The binder covers a largely hydrophobic surface of its target, a VapC family toxin of a type II toxin-antitoxin system from the Bacteroidota/Chlorobiota group. Helices and strands supply leucines and aromatic rings, interspersed with charged residues.

Target sequence: MVHVSFVTELELLGYPRITGQEDKLIRNFLNDCVVIDLNGQIKNKAVQFRRQYGLKLPDCIIAATACYLGIPIFSADTDFLPVKEIDLMAYKRS

The starting minibinder, 83 residues long: MNYKKIIKLIEELIKKVMNDPKNKEKYVKEFFEKIGGYSKKEKEEIVLIATAMMIEEMVASGSIEVADNLIEVHMLMKKLLAQ

All structures here, and all judgments of whether a mutation strengthens, weakens or preserves binding, are computed rather than measured. Each round alters the working design, the best one so far. Mutated residues are the binder's, and the partners they touch are the target's.

Binder Glu45 grazes target Met1 and Val2, while Leu48, also in helix 3, rests against Val2, Phe29, Asp32 and Cys33. Will the target be bound less tightly after mutating glutamate 45 to lysine and leucine 48 to phenylalanine? No, about equally tightly in the prediction, so the starting design stays. The binder shifts, with Phe48 on Met1 and Val2 and Lys45 lacking a steady partner. New contacts along helix 3 may offset losses from helix 1.

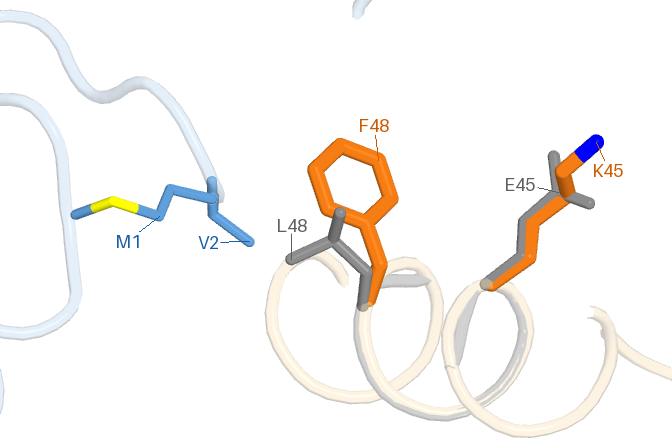
Leucine 48 to phenylalanine and glutamate 45 to lysine near target Met1 and Val2, with the old binder overlaid on the new pose (old side chains gray, new orange, target blue). In every panel, a dashed line is a polar contact in that particular model; the description keeps to bonds found in a majority of the models.

In helix 3, Glu56 touches target Tyr91 and forms a salt bridge with Arg93; in helix 4, Ile71 meets Gln21. Could mutating glutamate 56 to leucine and isoleucine 71 to methionine give the binder a tighter hold? No, a far looser hold is predicted, and both are dropped. Leu56 touches Phe74, Ala76 and Tyr91, and Met71 adds Leu25. Losing the salt bridge and some helix 1 contacts may be costly, though neither mutation is isolated.

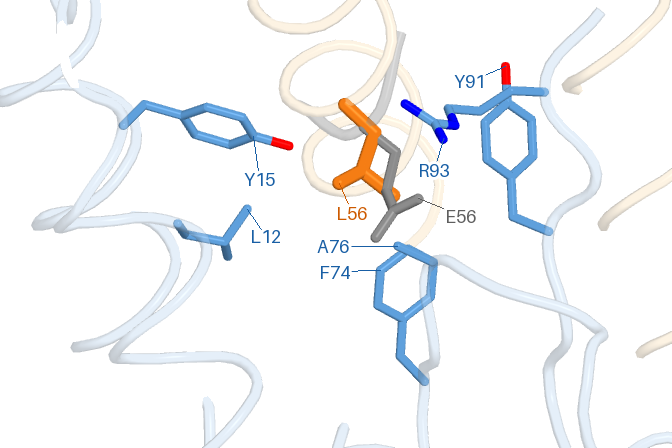
Glutamate 56 to leucine among target Phe74, Ala76, Tyr91 and Arg93.

Compared with the working design, does mutating isoleucine 71 to valine, beside target Gln21, improve binding? No, predicted binding declines. Valine keeps Gln21 and adds Leu25, so the contacts do not explain the loss.

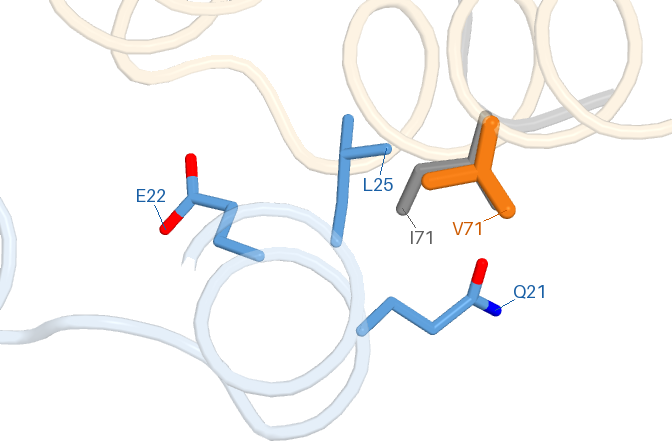
Isoleucine 71 to valine near target Gln21, Glu22 and Leu25.

Is binding up, down or flat after mutating isoleucine 71 to threonine at that same Gln21 contact? Down, by the computation, so isoleucine stays. Threonine still touches Gln21. Since nonpolar valine also loses, reduced bulk is a likelier shared cause than polarity.

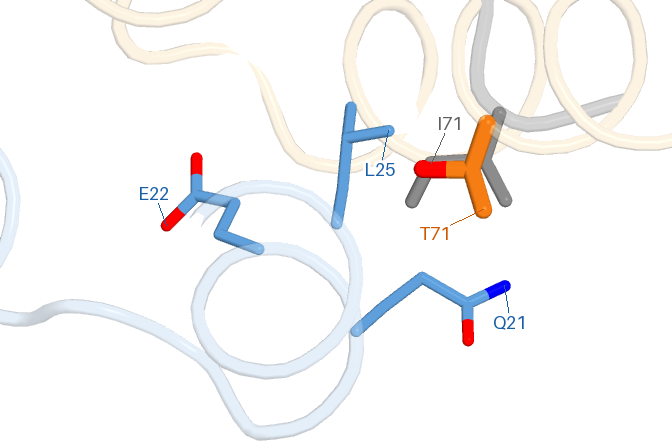
Isoleucine 71 to threonine near target Gln21, Glu22 and Leu25.

Met53 in helix 3 lies against target Tyr91, and His74 in helix 4 against Leu25. Will the target be bound less tightly after mutating methionine 53 to tyrosine and histidine 74 to isoleucine? Yes, far less tightly in the model, and neither is kept. Tyr53 adds Phe74 and a hydrogen bond to the Met89 backbone, while Ile74 retains Leu25. Binder Glu57 loses Ser94 and Ala67 loses Glu22, suggesting that local gains disturb the fit elsewhere.

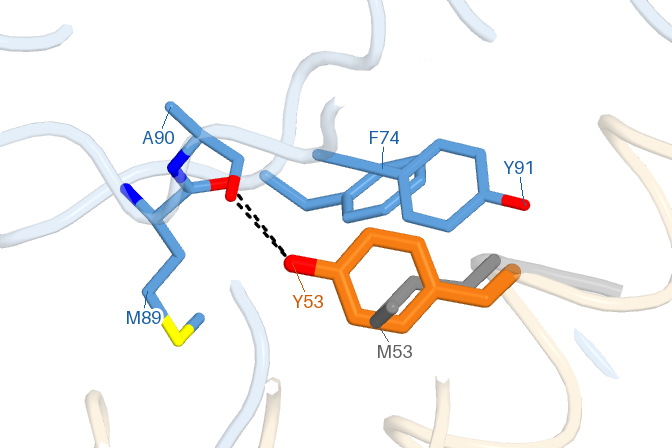
Methionine 53 to tyrosine beside target Phe74, Met89 and Tyr91.

Ile55 in helix 3 nestles among target Leu12, Leu25, Ile26 and Phe29, while Ile71 meets Gln21. Could mutating isoleucine 55 to valine and isoleucine 71 to tryptophan tighten the hold? No, the expected hold is much looser, so both isoleucines remain. Val55 loses Ile26, and Trp71 spreads over Gln21, Lys24, Leu25 and Asn28. An underfilled hydrophobic patch, an oversized ring or both could be responsible.

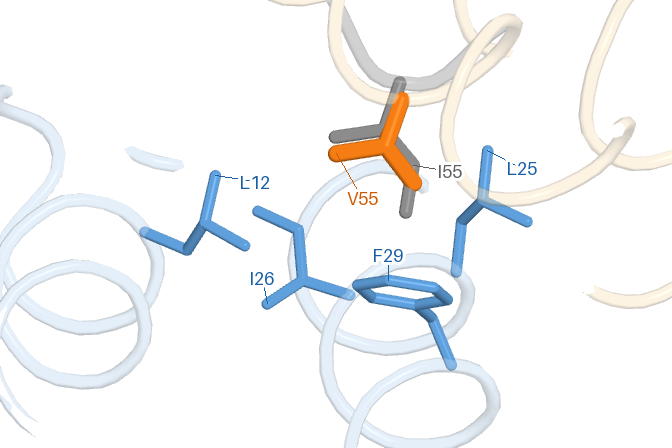
Isoleucine 55 to valine among target Leu12, Leu25, Ile26 and Phe29.

Lys4 in helix 1 leans on target Met89. Does mutating lysine 4 to methionine improve on the working design? No, predicted binding is on a par, and lysine stays. Methionine touches the same residue, perhaps doing no more than lysine's hydrocarbon stem already does.

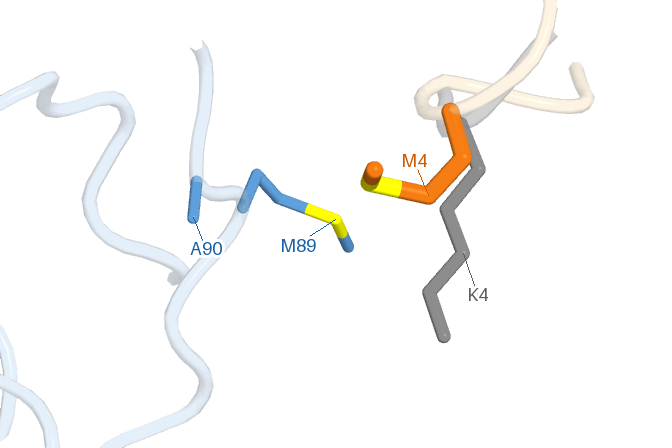
Lysine 4 to methionine beside target Met89 and Ala90.

Val59 in helix 3 touches target Tyr15, while Ile64 in helix 4 has no steady partner. Up, down or flat: where does binding go after mutating valine 59 to isoleucine and isoleucine 64 to proline? Up, in the prediction, and both enter the working design. Ile59 still meets Tyr15, Pro64 makes no lasting contact, and binder Ile55 loses Leu12. The contacts leave the gain unexplained, although proline's restricted backbone might help position helix 4.

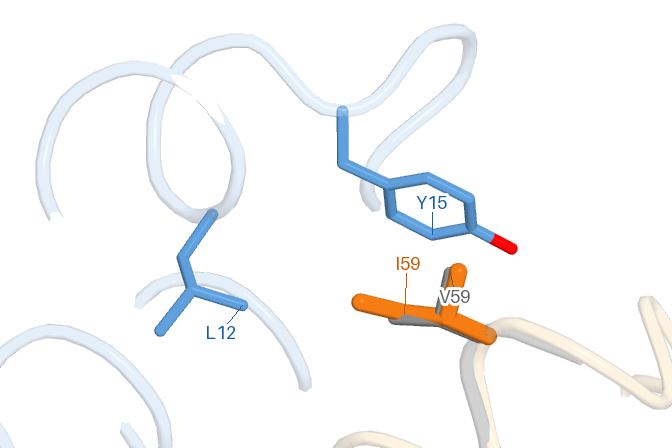
Valine 59 to isoleucine near target Leu12 and Tyr15.

Lys15 in helix 1 brushes target Ser94, while Glu57 in helix 3 touches Arg93 and hydrogen-bonds to Ser94. Will the target be bound less tightly after mutating lysine 15 to glutamate and glutamate 57 to phenylalanine? No, about as tightly by the computation, and the pair is set aside. Glu15 has no steady contact, and Phe57 lies against Arg93 and Ser94. Packing by the ring may compensate for the lost hydrogen bonds.

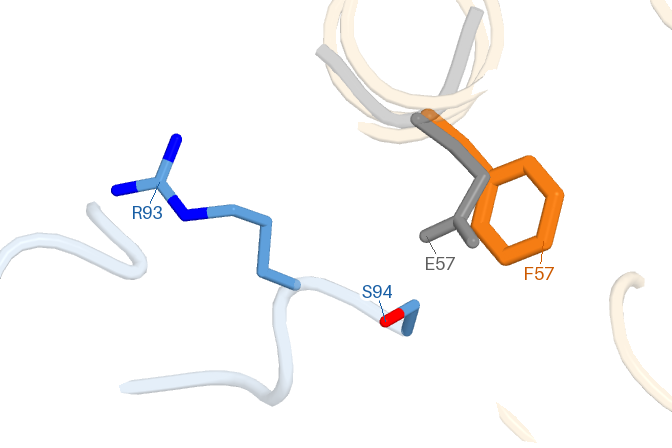
Glutamate 57 to phenylalanine beside target Arg93 and Ser94.

Binder Leu48 now contacts target Val2, Phe29 and Asp32, and Ile59 contacts Tyr15. Could mutating leucine 48 to aspartate and isoleucine 59 to valine give a tighter hold? Yes, a tighter hold is predicted, and both carry forward. The binder repositions: Asp48 touches Met1 and Val2 and hydrogen-bonds to the Met1 backbone, Val59 meets Glu11 and Leu12, and binder Ala52 moves from Phe29 to Phe74. A carboxylate may suit the target's amino terminus, though the two mutations cannot be separated here.

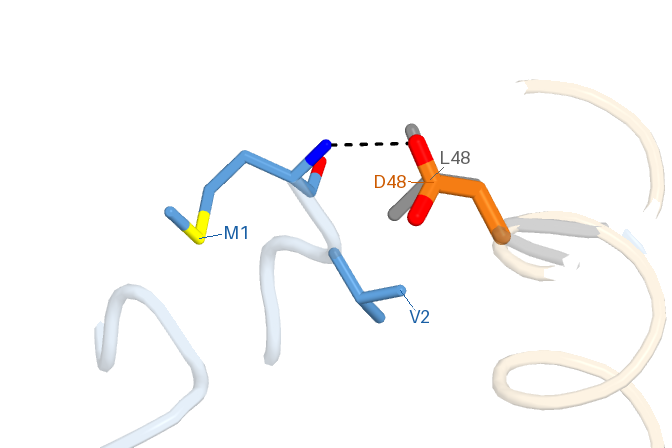
Leucine 48 to aspartate near target Met1 and Val2, with the old binder overlaid on the new pose.

Glu65 in helix 4 only skims target Glu22. Does mutating glutamate 65 to lysine improve binding over the working design? No, modelled binding is comparable, so glutamate stays. Lysine also just skims Glu22, probably too loosely for the opposite charge to help.

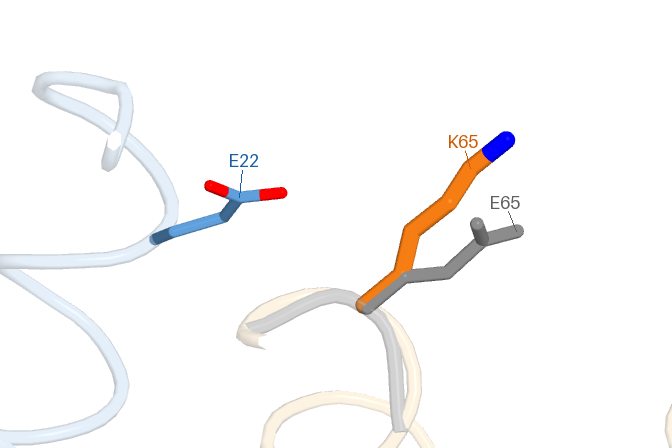
Glutamate 65 to lysine near target Glu22.

Binder Asp48 hydrogen-bonds to target Met1, and Glu57 now forms a salt bridge with Arg93. Is binding up, down or flat after mutating aspartate 48 to serine and glutamate 57 to asparagine? Roughly flat, as computed, and neither is adopted. Ser48 scarcely reaches Met1 and Val2, and Asn57 touches Arg93 without a salt bridge. Both polar links seem dispensable, perhaps offset by a new hydrogen bond from binder Glu56 to Tyr91.

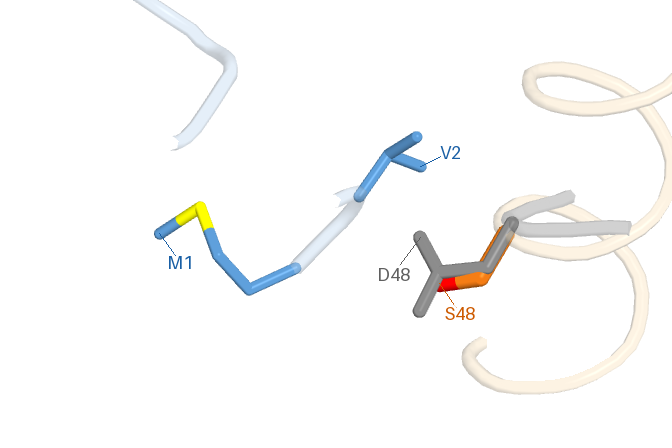
Aspartate 48 to serine near target Met1 and Val2.

In the current pose, binder Ile55 rests on target Phe29. Will the target be bound less tightly after mutating isoleucine 55 to methionine? Yes, less tightly in the prediction, so isoleucine remains. Met55 adds Val4, and binder Glu56 gains hydrogen bonds to Ala76 and Tyr91. These gains do not explain the decline; methionine's flexibility may carry a cost.

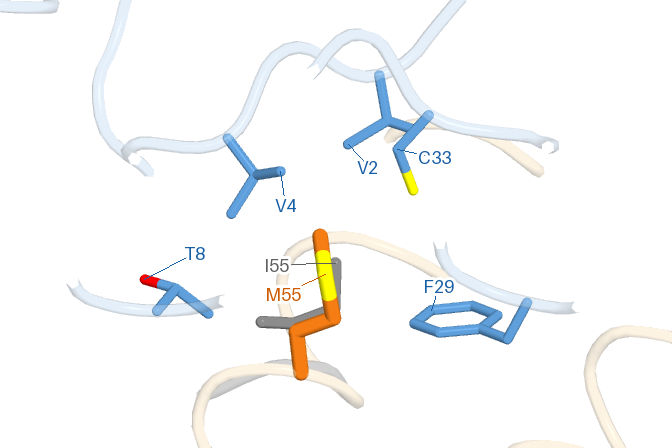
Isoleucine 55 to methionine among target Val2, Val4, Thr8, Phe29 and Cys33.

Binder Lys15 still lightly brushes target Ser94. Could mutating lysine 15 to glutamate alone tighten the hold? No, the expected hold stays similar, and lysine is retained. Glu15 settles against Ser94, but this contact at the tip of the target's chain apparently adds little.

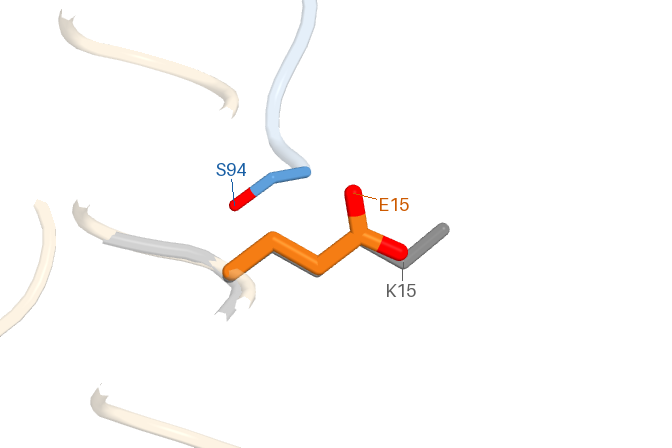
Lysine 15 to glutamate beside target Ser94.

Binder Asp48 engages target Met1 and Val2, and its neighbor Ile49 touches Phe74. Does mutating aspartate 48 to valine and isoleucine 49 to methionine improve on the working design? No, predicted binding declines, and both are discarded. Met49 keeps Phe74, but the binder shifts, placing Val48 against Val2, Phe29 and Asp32, much as leucine once sat. A nonpolar residue here may encourage the earlier, less favorable pose, though Met49 could contribute.

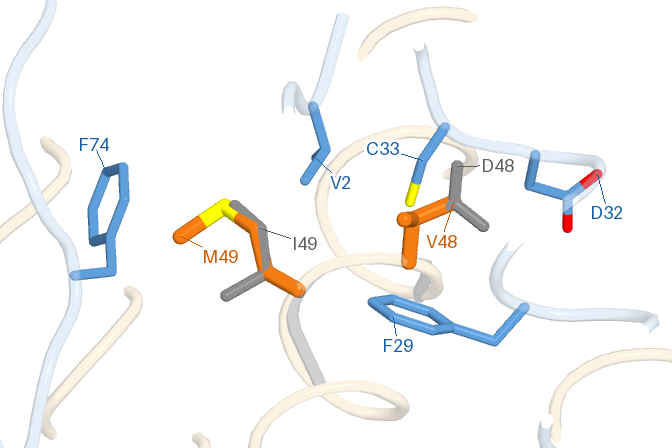
Aspartate 48 to valine and isoleucine 49 to methionine near target Val2, Phe29, Asp32 and Phe74, with the old binder overlaid on the new pose.

Binder Glu57 pairs with target Arg93 in a salt bridge. Is binding up, down or flat after mutating glutamate 57 to phenylalanine alone? Up, in the model, and the mutation is kept. Phe57 lies against Tyr91 and Arg93, both flat partners suited to an aromatic ring. Binder Lys15 gains Arg93 and a hydrogen bond to the Ser94 backbone, while binder Glu11 releases Tyr91 and Lys92. The earlier tie with Phe57 may reflect the different pose or the absence of Lys15.

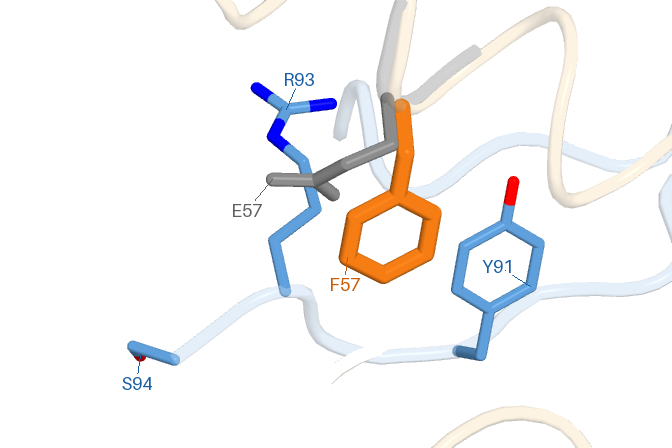
Glutamate 57 to phenylalanine beside target Tyr91, Arg93 and Ser94.

This working design is the best overall, and its predicted binding is far better than the start's, with a confidently modelled interface. It carries leucine 48 to aspartate, glutamate 57 to phenylalanine and isoleucine 64 to proline.

Final sequence: MNYKKIIKLIEELIKKVMNDPKNKEKYVKEFFEKIGGYSKKEKEEIVDIATAMMIEFMVASGSPEVADNLIEVHMLMKKLLAQ

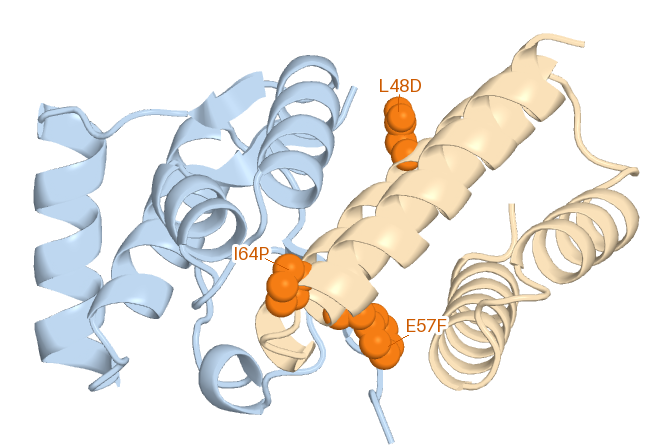
The whole final complex, with the target pale blue, the binder pale orange and side chains that differ from the start as orange spheres.

The predictions favor a binder that lays helix 3 across the target's hydrophobic surface: Ile49, Ala52 and Met53 on Phe74, and Thr51, Ile55 and Met58 on Phe29. On the flanks, binder Ile7 meets Phe74, Met89 and Tyr91, Ile71 meets Leu25, Ile26 and Phe29, and Pro64, never tested alone, ends up against Tyr15 and Glu22.

Around target Tyr91 and Arg93, they favor an aromatic ring at binder position 57 beside a salt-bridging glutamate at 56. Near the target's amino terminus, they lean toward a small polar residue at 48, either aspartate or serine. Isoleucine is preferred at 55 and 71 over every replacement tried, while the charge changes at 4, 15 and 65 make little predicted difference. The predictions argue against shrinking 71 or placing methionine at 55 and, from paired mutations only, against valine at 48, tyrosine at 53 and leucine at 56. Extra contacts alone are a poor guide, since several mutations reach more of the target while predicted binding falls.